Biochemist: The target is a 3D domain-containing protein from Negativicutes, possibly just one domain of it: MKQILKHGIMMAVFFQLLNCSAYTHTGNPTASGVYPTEGMAASDHLPFGSVVTLPDGRELVVTDRFGGGYSDRLDIFMDSVSDCWEFGRQWLKCRVVTPNA

The starting binder is a nanobody, numbered sequentially along its chain: QVQLVESGGGLVQTGGSLRLSCAASGRTFSDLDMGWFRQAPGKEREFVSSISKDGGSTFYANSVKGRFTISRDNAKNTVYLQMNSLKAEDTAVYYCAAALWVVTGSRLRISDFYWGQGTQVTVSS

Folding the sequences together gives this model.
């Protein structure tokens, strides 16, 4: 695990093997009126604002939780149901940058 | 846990037809969205078609639209892929897939995903 300092905050940098899946929106906003957008991901174990880089170079920001208490899952926002099917579920070695509180 | 078993693959001439079947067991089939993927040698696995758990929504890759038809029979726990007007580029191992889709807040997500073992389809000229 490597640590770096950014804007006065210690950040942890590490790799984690994550069970990645995909999600899309329901077509309706939440009560707050916020829709998920590309570049967002859900995680139960990573702090909000953590950046996860997939092996293909795609960068995602953790903005949501599953609610299941998982320590090794990542759910990736995609624009459509067919994109979610094409992604499926796959184990990926991801680079993680997270605030080290 | 879900087990998926494909059948119906084989050798067929260009312009011909095949019907693939996928039998599911181990979970309530009517809770699962079902799909088909294919993988040609040296290529990445690609989406072919999917059908929602109630049969009300179907999706097709552009390369197969108009030629392939997905359907399901919940009484038999089986999903089908009718493949018509087959082309050489349809040659691949075809995989059945199942997904449990759940809604959490504003998110429509796959909570569980299962693969079959595959069935070979070969289209010759």
């Amino acid at each position: 695990m490597k640590q770096i300092l950014k804007h006065g905050i210690m950040m942890a940098v590490f790799f984690q093997l994550l069970n990645c899946s995909a999600y899309t929106h329901t077509g309706n906003p939440t009560a707050s009126g916020v829709y998920p957008t590309e570049g967002m991901a859900a995680s139960d174990h990573l702090p909000f604002g953590s950046v996860v880089t997939l092996p293909d170079g795609r960068e995602l920001v953790v903005t949501d939780r599953f609610g299941g208490g998982y320590s090794d899952r990542l759910d990736i926002f995609m624009d459509s149901v067919s994109d979610c099917w094409e992604f499926g579920r796959q184990w990926l070695k991801c680079r993680v940058v997270t605030p080290n509180a | 846990q879900v087990q998926l078993v494909e059948s119906g693959g084989g050798l067929v001439q260009t312009g011909g037809s095949l019907r693939l079947s996928c039998a599911a067991s181990g979970r309530t089939f009517s809770d699962l969205d079902m799909g088909w993927f294919r993988q040609a040698p040296g290529k990445e696995r690609e989406f072919v078609s999917s059908i929602s758990k109630d049969g009300g929504s179907t999706f097709y890759a552009n390369s197969v639209k108009g030629r392939f038809t997905i359907s399901r029979d919940n009484a038999k726990n089986t999903v089908y892929l009718q493949m018509n007007s087959l082309k050489a580029e349809d040659t691949a191992v075809y995989y059945c897939a199942a997904a449990l889709w759940v809604v959490t807040g504003s998110r429509l997500r796959i909570s569980d995903f299962y693969w079959g073992q595959g069935t070979q389809v070969t289209v010759s000229s």

Structural biologist: Every structure and binding outcome here is predicted, not measured.

Biochemist: Judge the A98M variant: does predicted binding drop?

Structural biologist: No, it holds about steady. Neither alanine nor the longer methionine at this CDR3 position gives a reliable pose, so the starting design remains the incumbent.

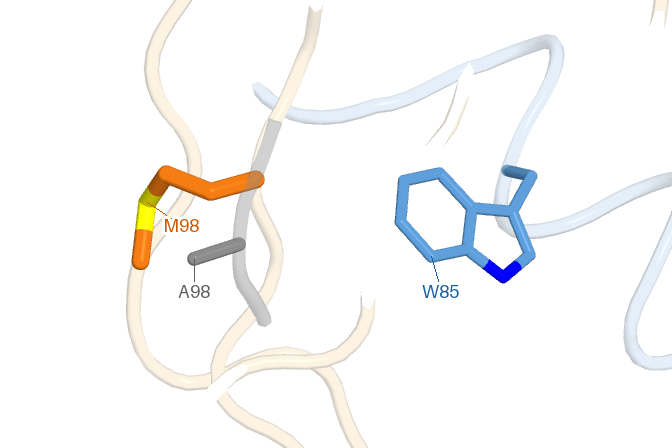
A98M near target W85, with the old side chain gray, the new one orange and target residues blue. The close-ups each come from a single predicted structure, whose polar contacts are dashed; the text goes by what most predictions agree on, which may be fewer bonds.

Biochemist: Does M34F/G35K push predicted affinity up or down?

Structural biologist: Down. These CDR1 substitutions add bulk and a positive charge, but with placement uncertain before and after, no contact explains the decline.

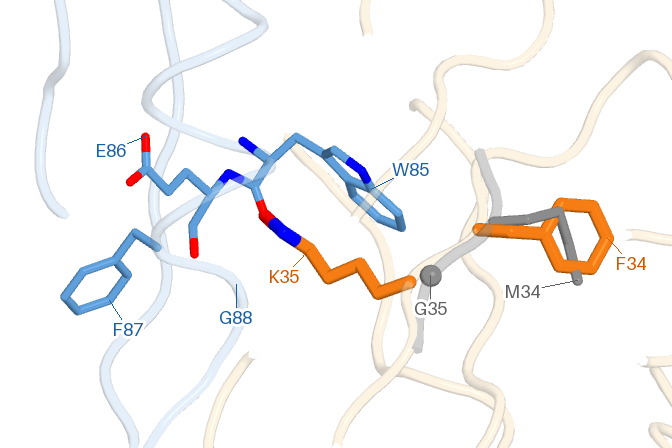
M34F/G35K near target W85, E86, F87 and G88, with the old binder laid onto the new pose.

Biochemist: Would L108Y/S111A tighten or loosen the modelled grip?

Structural biologist: Neither, likely. CDR3 contacts do emerge: Y108 rests against target T24 and V81 and pairs backbones with T24, while A111's backbone hydrogen-bonds to target R73. They bring no clear gain, so the incumbent stays.

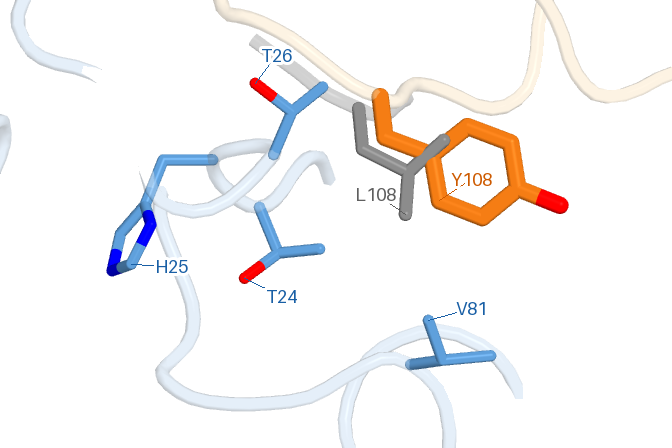
L108Y beside target T24, H25, T26 and V81.

Biochemist: Briefly: D33W and predicted binding?

Structural biologist: No real effect. Trading a small acid in CDR1 for a large aromatic ring leaves the binder's placement unresolved.

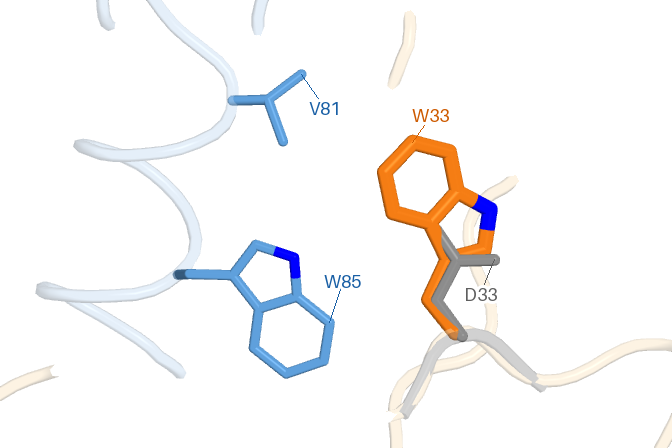
D33W with target V81 and W85.

Biochemist: Is the target expected to be held more firmly with R107K/L108V than by the incumbent?

Structural biologist: No, about as firmly. These conservative CDR3 substitutions keep a positive charge beside a hydrophobic residue, and the binder still has no dependable docking position.

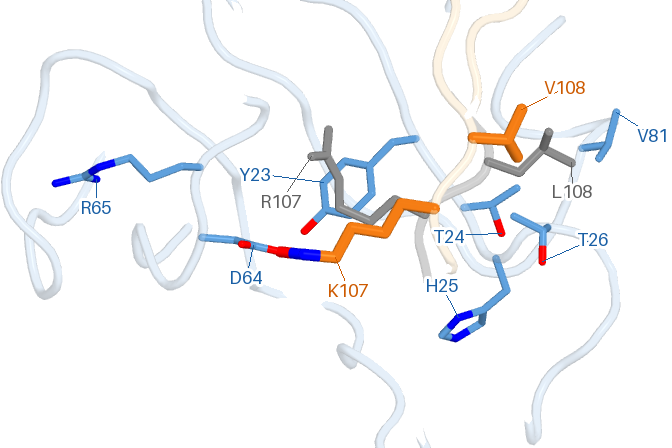
R107K/L108V near target Y23, T24, H25, T26 and V81.

Biochemist: True or false: I110R/S111V would favor binding in the model.

Structural biologist: False; it would disfavor it. CDR3 exchanges a hydrophobic residue for a charged one and a small polar residue for a branched one. Without a trustworthy pose, I cannot say which matters.

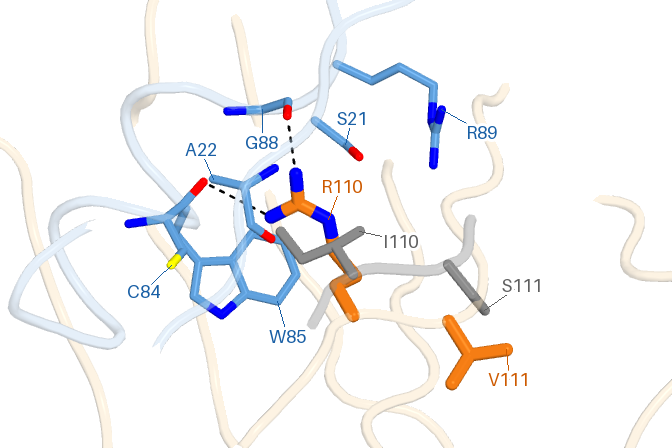
I110R/S111V with target S21, A22, C84, W85 and R89.

Biochemist: Judge D33A/G35P: does computed binding fall?

Structural biologist: Yes, it falls. Proline restricts the backbone and could distort the end of CDR1, but D33A accompanies it, and there are no reliable contacts to test that idea.

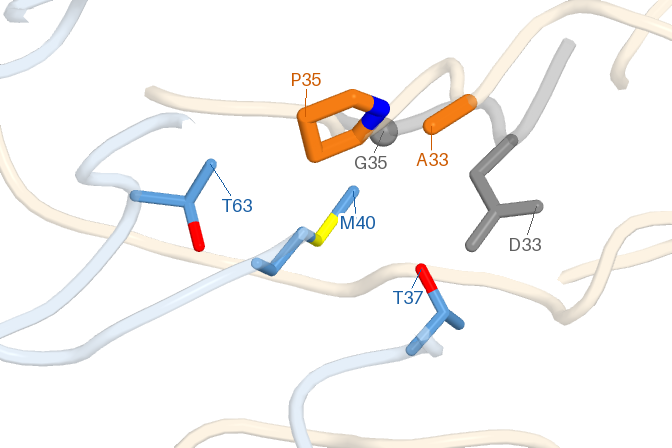
D33A/G35P near target T37, M40 and T63, with the old binder laid onto the new pose.

Biochemist: Which way does R107N/I110A move predicted affinity?

Structural biologist: Neither way, it seems. Where the incumbent has no defined contacts, N107 touches target Y23, and A110's backbone hydrogen-bonds to target S21 and R89. That is not enough to displace the starting design.

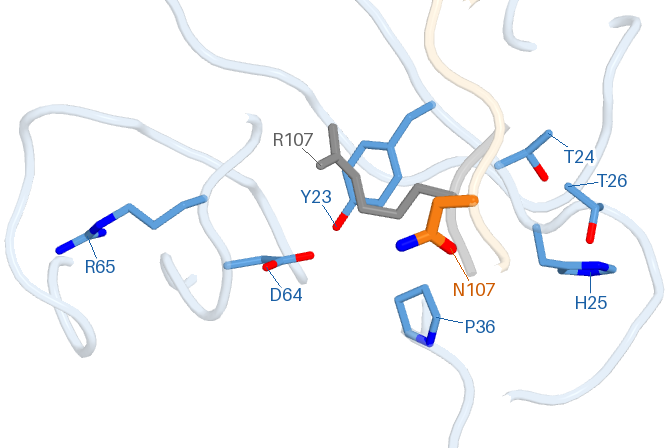
R107N near target Y23, T24, H25 and P36.

Biochemist: Would R107Y tighten or loosen the predicted hold?

Structural biologist: Tighten it, making this the incumbent. The previously unplaced binder now docks with Y107 against target Y23 and P36. Aromatic rings sit well against tyrosine and proline, so a broad, flat side chain probably suits this patch. That fits lysine and asparagine bringing no gain here, though each came with another substitution.

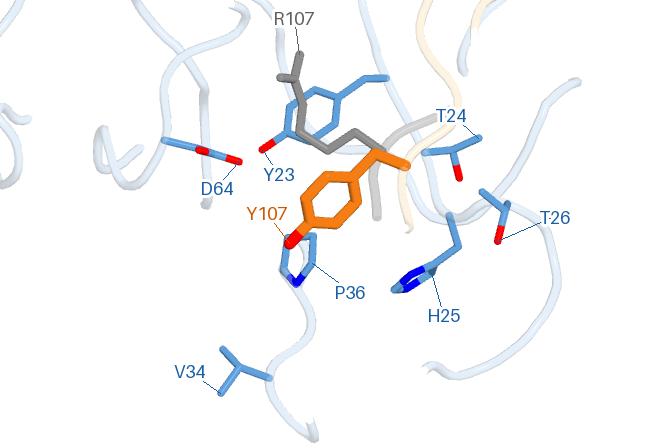
R107Y with target Y23, H25, V34 and P36.

Biochemist: In brief, what does A97Y/S106Y do to modelled binding?

Structural biologist: Impairs it severely, and the pose becomes unreliable. In the incumbent's CDR3, A97 only grazes target W85, while S106 lies against target T30 and hydrogen-bonds through its backbone to target T26. Tyrosine may be too large at either position.

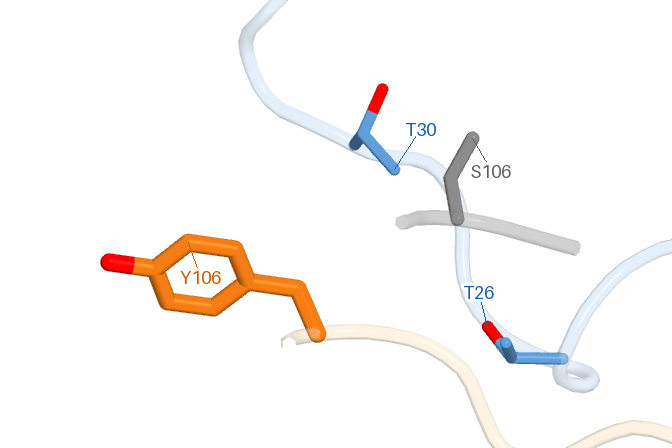
S106Y near target T26 and T30, with the variant laid onto the earlier design's pose.

Biochemist: Does G35D/A99P leave the target more firmly bound than the incumbent does, by prediction?

Structural biologist: No, far less firmly. Binder G35 brushes target W85 and binder A99, in CDR3, sits against it; the variant has no convincing pose. A charge beside that ring or a constrained backbone could be responsible. All the substitutions at 35 accompany declines, though none comes alone.

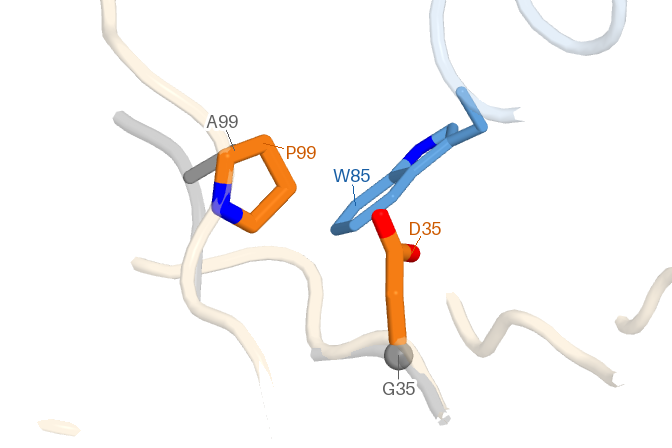
G35D/A99P around target W85, with the variant laid onto the earlier design's pose.

Biochemist: True or false: relative to the incumbent, S50F/F113Q is predicted to favor binding.

Structural biologist: False; it disfavors binding, and docking turns uncertain. S50 in CDR2 contacts target W85, and F113 in CDR3 covers target W85, G88 and R89. Phenylalanine may crowd the tryptophan from one side, or glutamine may withdraw nonpolar cover from the other.

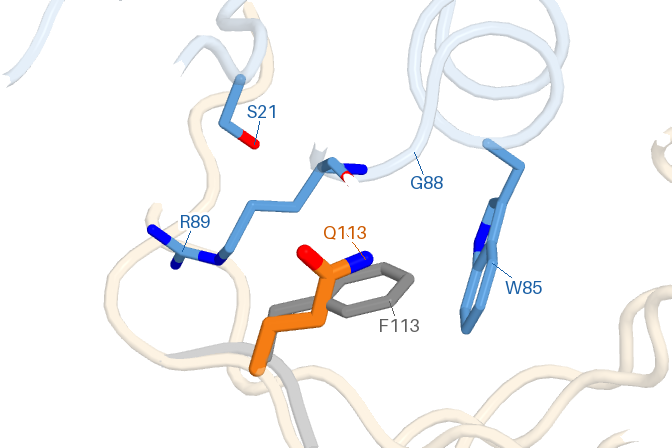
F113Q near target W85, G88 and R89, with the variant laid onto the earlier design's pose.

Biochemist: Your judgment on A99I/F113L: does predicted binding drop?

Structural biologist: No, it stays about level, and the incumbent stands. I99 keeps alanine's contact with target W85, while L113 retains target G88 but leaves W85 and R89. Binder D33 also slips off W85, but binder R109 escapes a close like-charge encounter with target R73. These changes may offset one another.

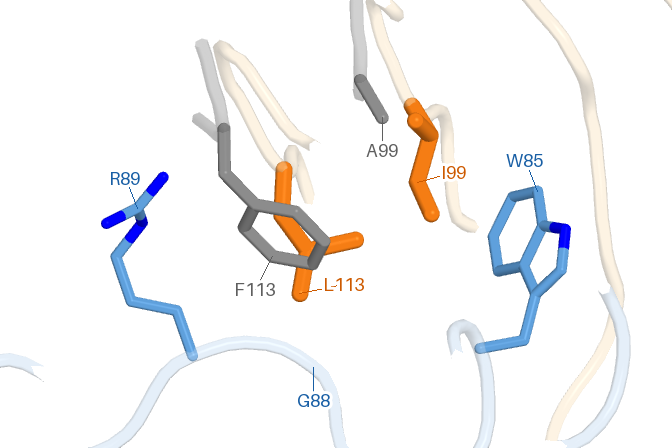
A99I/F113L beside target W85, G88 and R89.

Biochemist: Does I110F/S111G send computed affinity up or down?

Structural biologist: Up, and both substitutions carry forward. I110 and S111 only skim the target. F110 instead settles against C84 and W85 on the target's helix, with backbone hydrogen bonds to target R73 and R89. G111's backbone also bonds to R89, and binder F59 gains contact with target V81. The ring may fill space while glycine lets the loop approach, but their contributions cannot be separated.

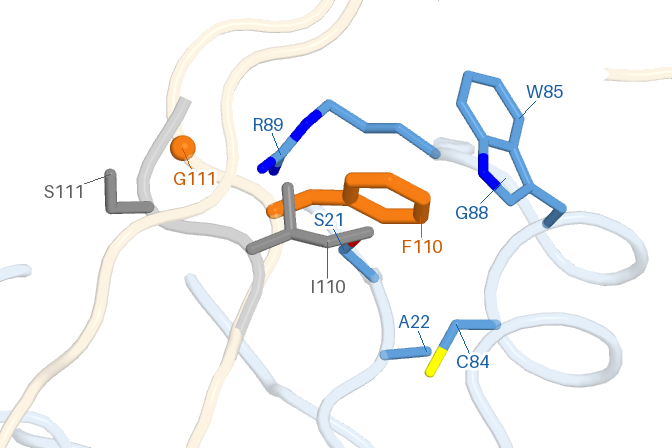
I110F/S111G with target S21, A22, C84, W85 and R89.

Biochemist: Would W101M/V103D tighten or loosen the grip in the model?

Structural biologist: Tighten it, so this becomes the incumbent. Local CDR3 contacts do not explain why: W101 lies against target V81 and C84, whereas M101 has no consistent partner, and D103 merely grazes target T26 where valine makes no lasting contact.

Elsewhere, framework F37 shifts from target G88 to E86, and framework F47 gains contact with target S82 and a backbone hydrogen bond to E86. Binder F59 leaves S82, and binder Y107 leaves target H25. Perhaps the helix seats better against the framework.

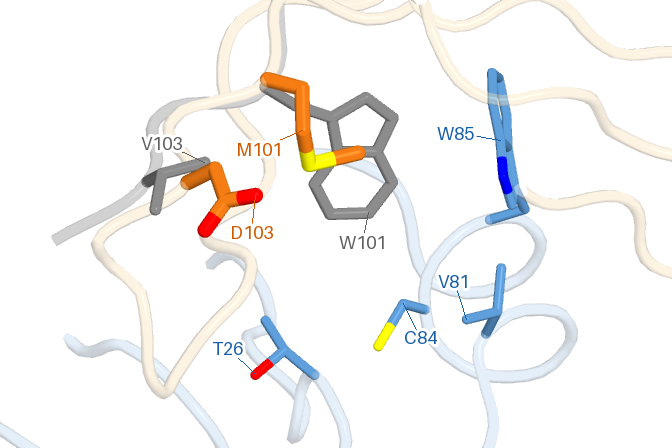
W101M/V103D near target T26, V81, C84 and W85.

Biochemist: Briefly: G105D/D112N and expected binding?

Structural biologist: Improves it, and both join the incumbent. In CDR3, D105 keeps glycine's backbone hydrogen bonds to target T26 and N28. N112 gives up aspartate's salt bridge with target R89 and hardly reaches it. The contacts leave the gain unexplained, but suggest that this salt bridge is dispensable.

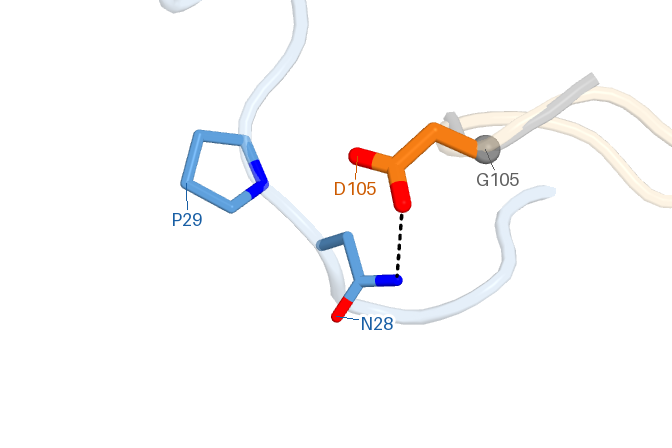
G105D beside target N28 and P29.

Biochemist: With A97F/R109F, is the target modelled as more firmly held than by the incumbent?

Structural biologist: No, much less firmly, with no credible pose. Binder R109 lies along target Y23 and F66 and forms a salt bridge with target D75, a charge pairing phenylalanine cannot make. However, binder A97, at the edge of target W85, also becomes aromatic, as in the unfavorable A97Y/S106Y variant, so crowding there could contribute too.

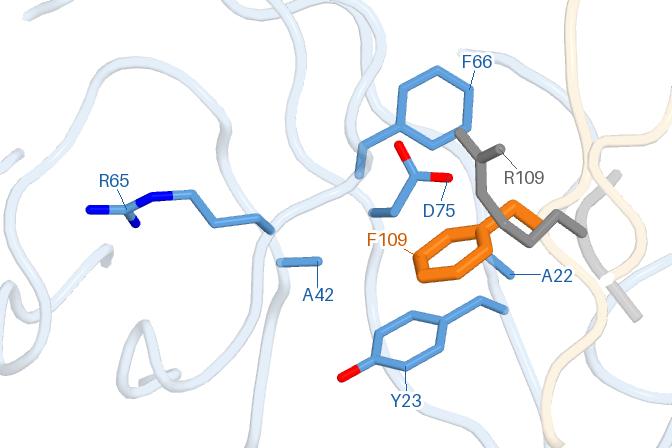
R109F near target Y23, F66 and D75.

Biochemist: True or false: D33F/S50W would favor predicted binding over the incumbent.

Structural biologist: False; it would strongly disfavor it. F33 touches target W85, as aspartate does. W50 also keeps contact with W85, reaches target V81 and hydrogen-bonds to target S82, but loses serine's hydrogen bond to W85. Meanwhile binder F59 loses V81, and binder S106 and Y107 both lose target Y35. The added bulk may lever the binder out of position, consistent with the decline for S50F/F113Q, though neither variant isolates position 50.

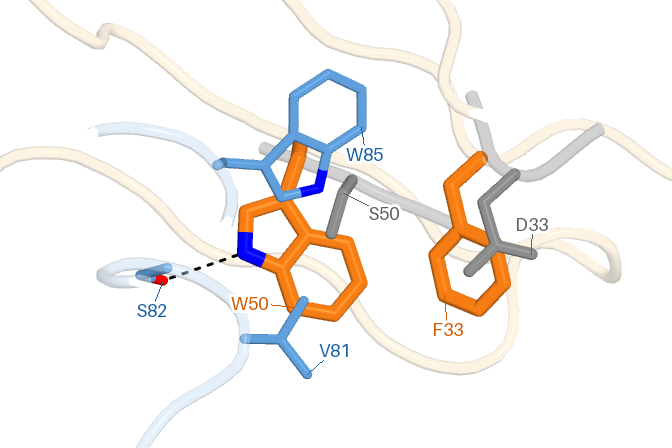
D33F/S50W with target V81, S82 and W85.

Biochemist: Which design comes out best overall?

Structural biologist: The one carrying W101M/V103D/G105D/R107Y/I110F/S111G/D112N, all in CDR3. It has a confidently modelled interface and is predicted to bind far better than the start: QVQLVESGGGLVQTGGSLRLSCAASGRTFSDLDMGWFRQAPGKEREFVSSISKDGGSTFYANSVKGRFTISRDNAKNTVYLQMNSLKAEDTAVYYCAAALMVDTDSYLRFGNFYWGQGTQVTVSS

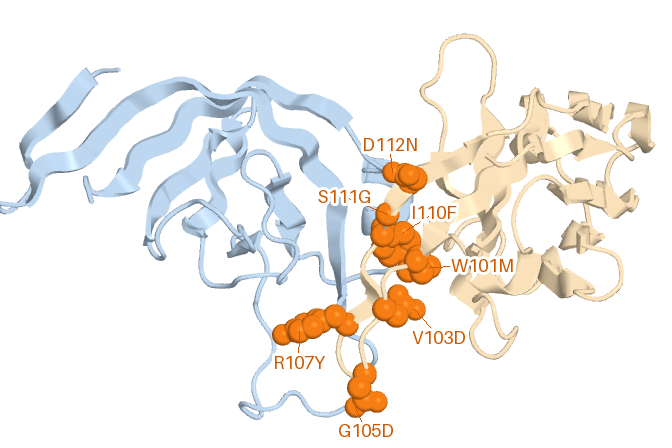
The whole final complex, with the target pale blue, the binder pale orange and side chains that differ from the start as orange spheres.

Biochemist: What does this target want from a binder?

Structural biologist: The predictions favor enclosing W85 on the target's helix with a mix of large and small side chains. Binder F37, F47, F110 and F113 supply aromatic surface, while D33, S50 and A99 fit alongside, with S50 adding a hydrogen bond. Binder F59 covers nearby target V81.

They also favor running CDR3 along the target's strand and adjoining loop. Binder S106, L108 and F110 pair backbones with target T26, T24 and A22, respectively. Position 107 prefers an aromatic ring against target Y23, Y35 and P36, the only gain traced to a single substitution. Arginine at 109 complements target D75, and glycine at 111 suits a close approach to target R89. Neither tryptophan at 101 nor an acid at 112 appears necessary, and aliphatic residues at 99 and 113 are tolerated together.

The predictions argue against large aromatics at binder positions 50, 97 and 106, replacing G35, proline at 99, glutamine at 113 and removing the charge at 109. Each of those warnings comes from paired substitutions, so the blame remains shared.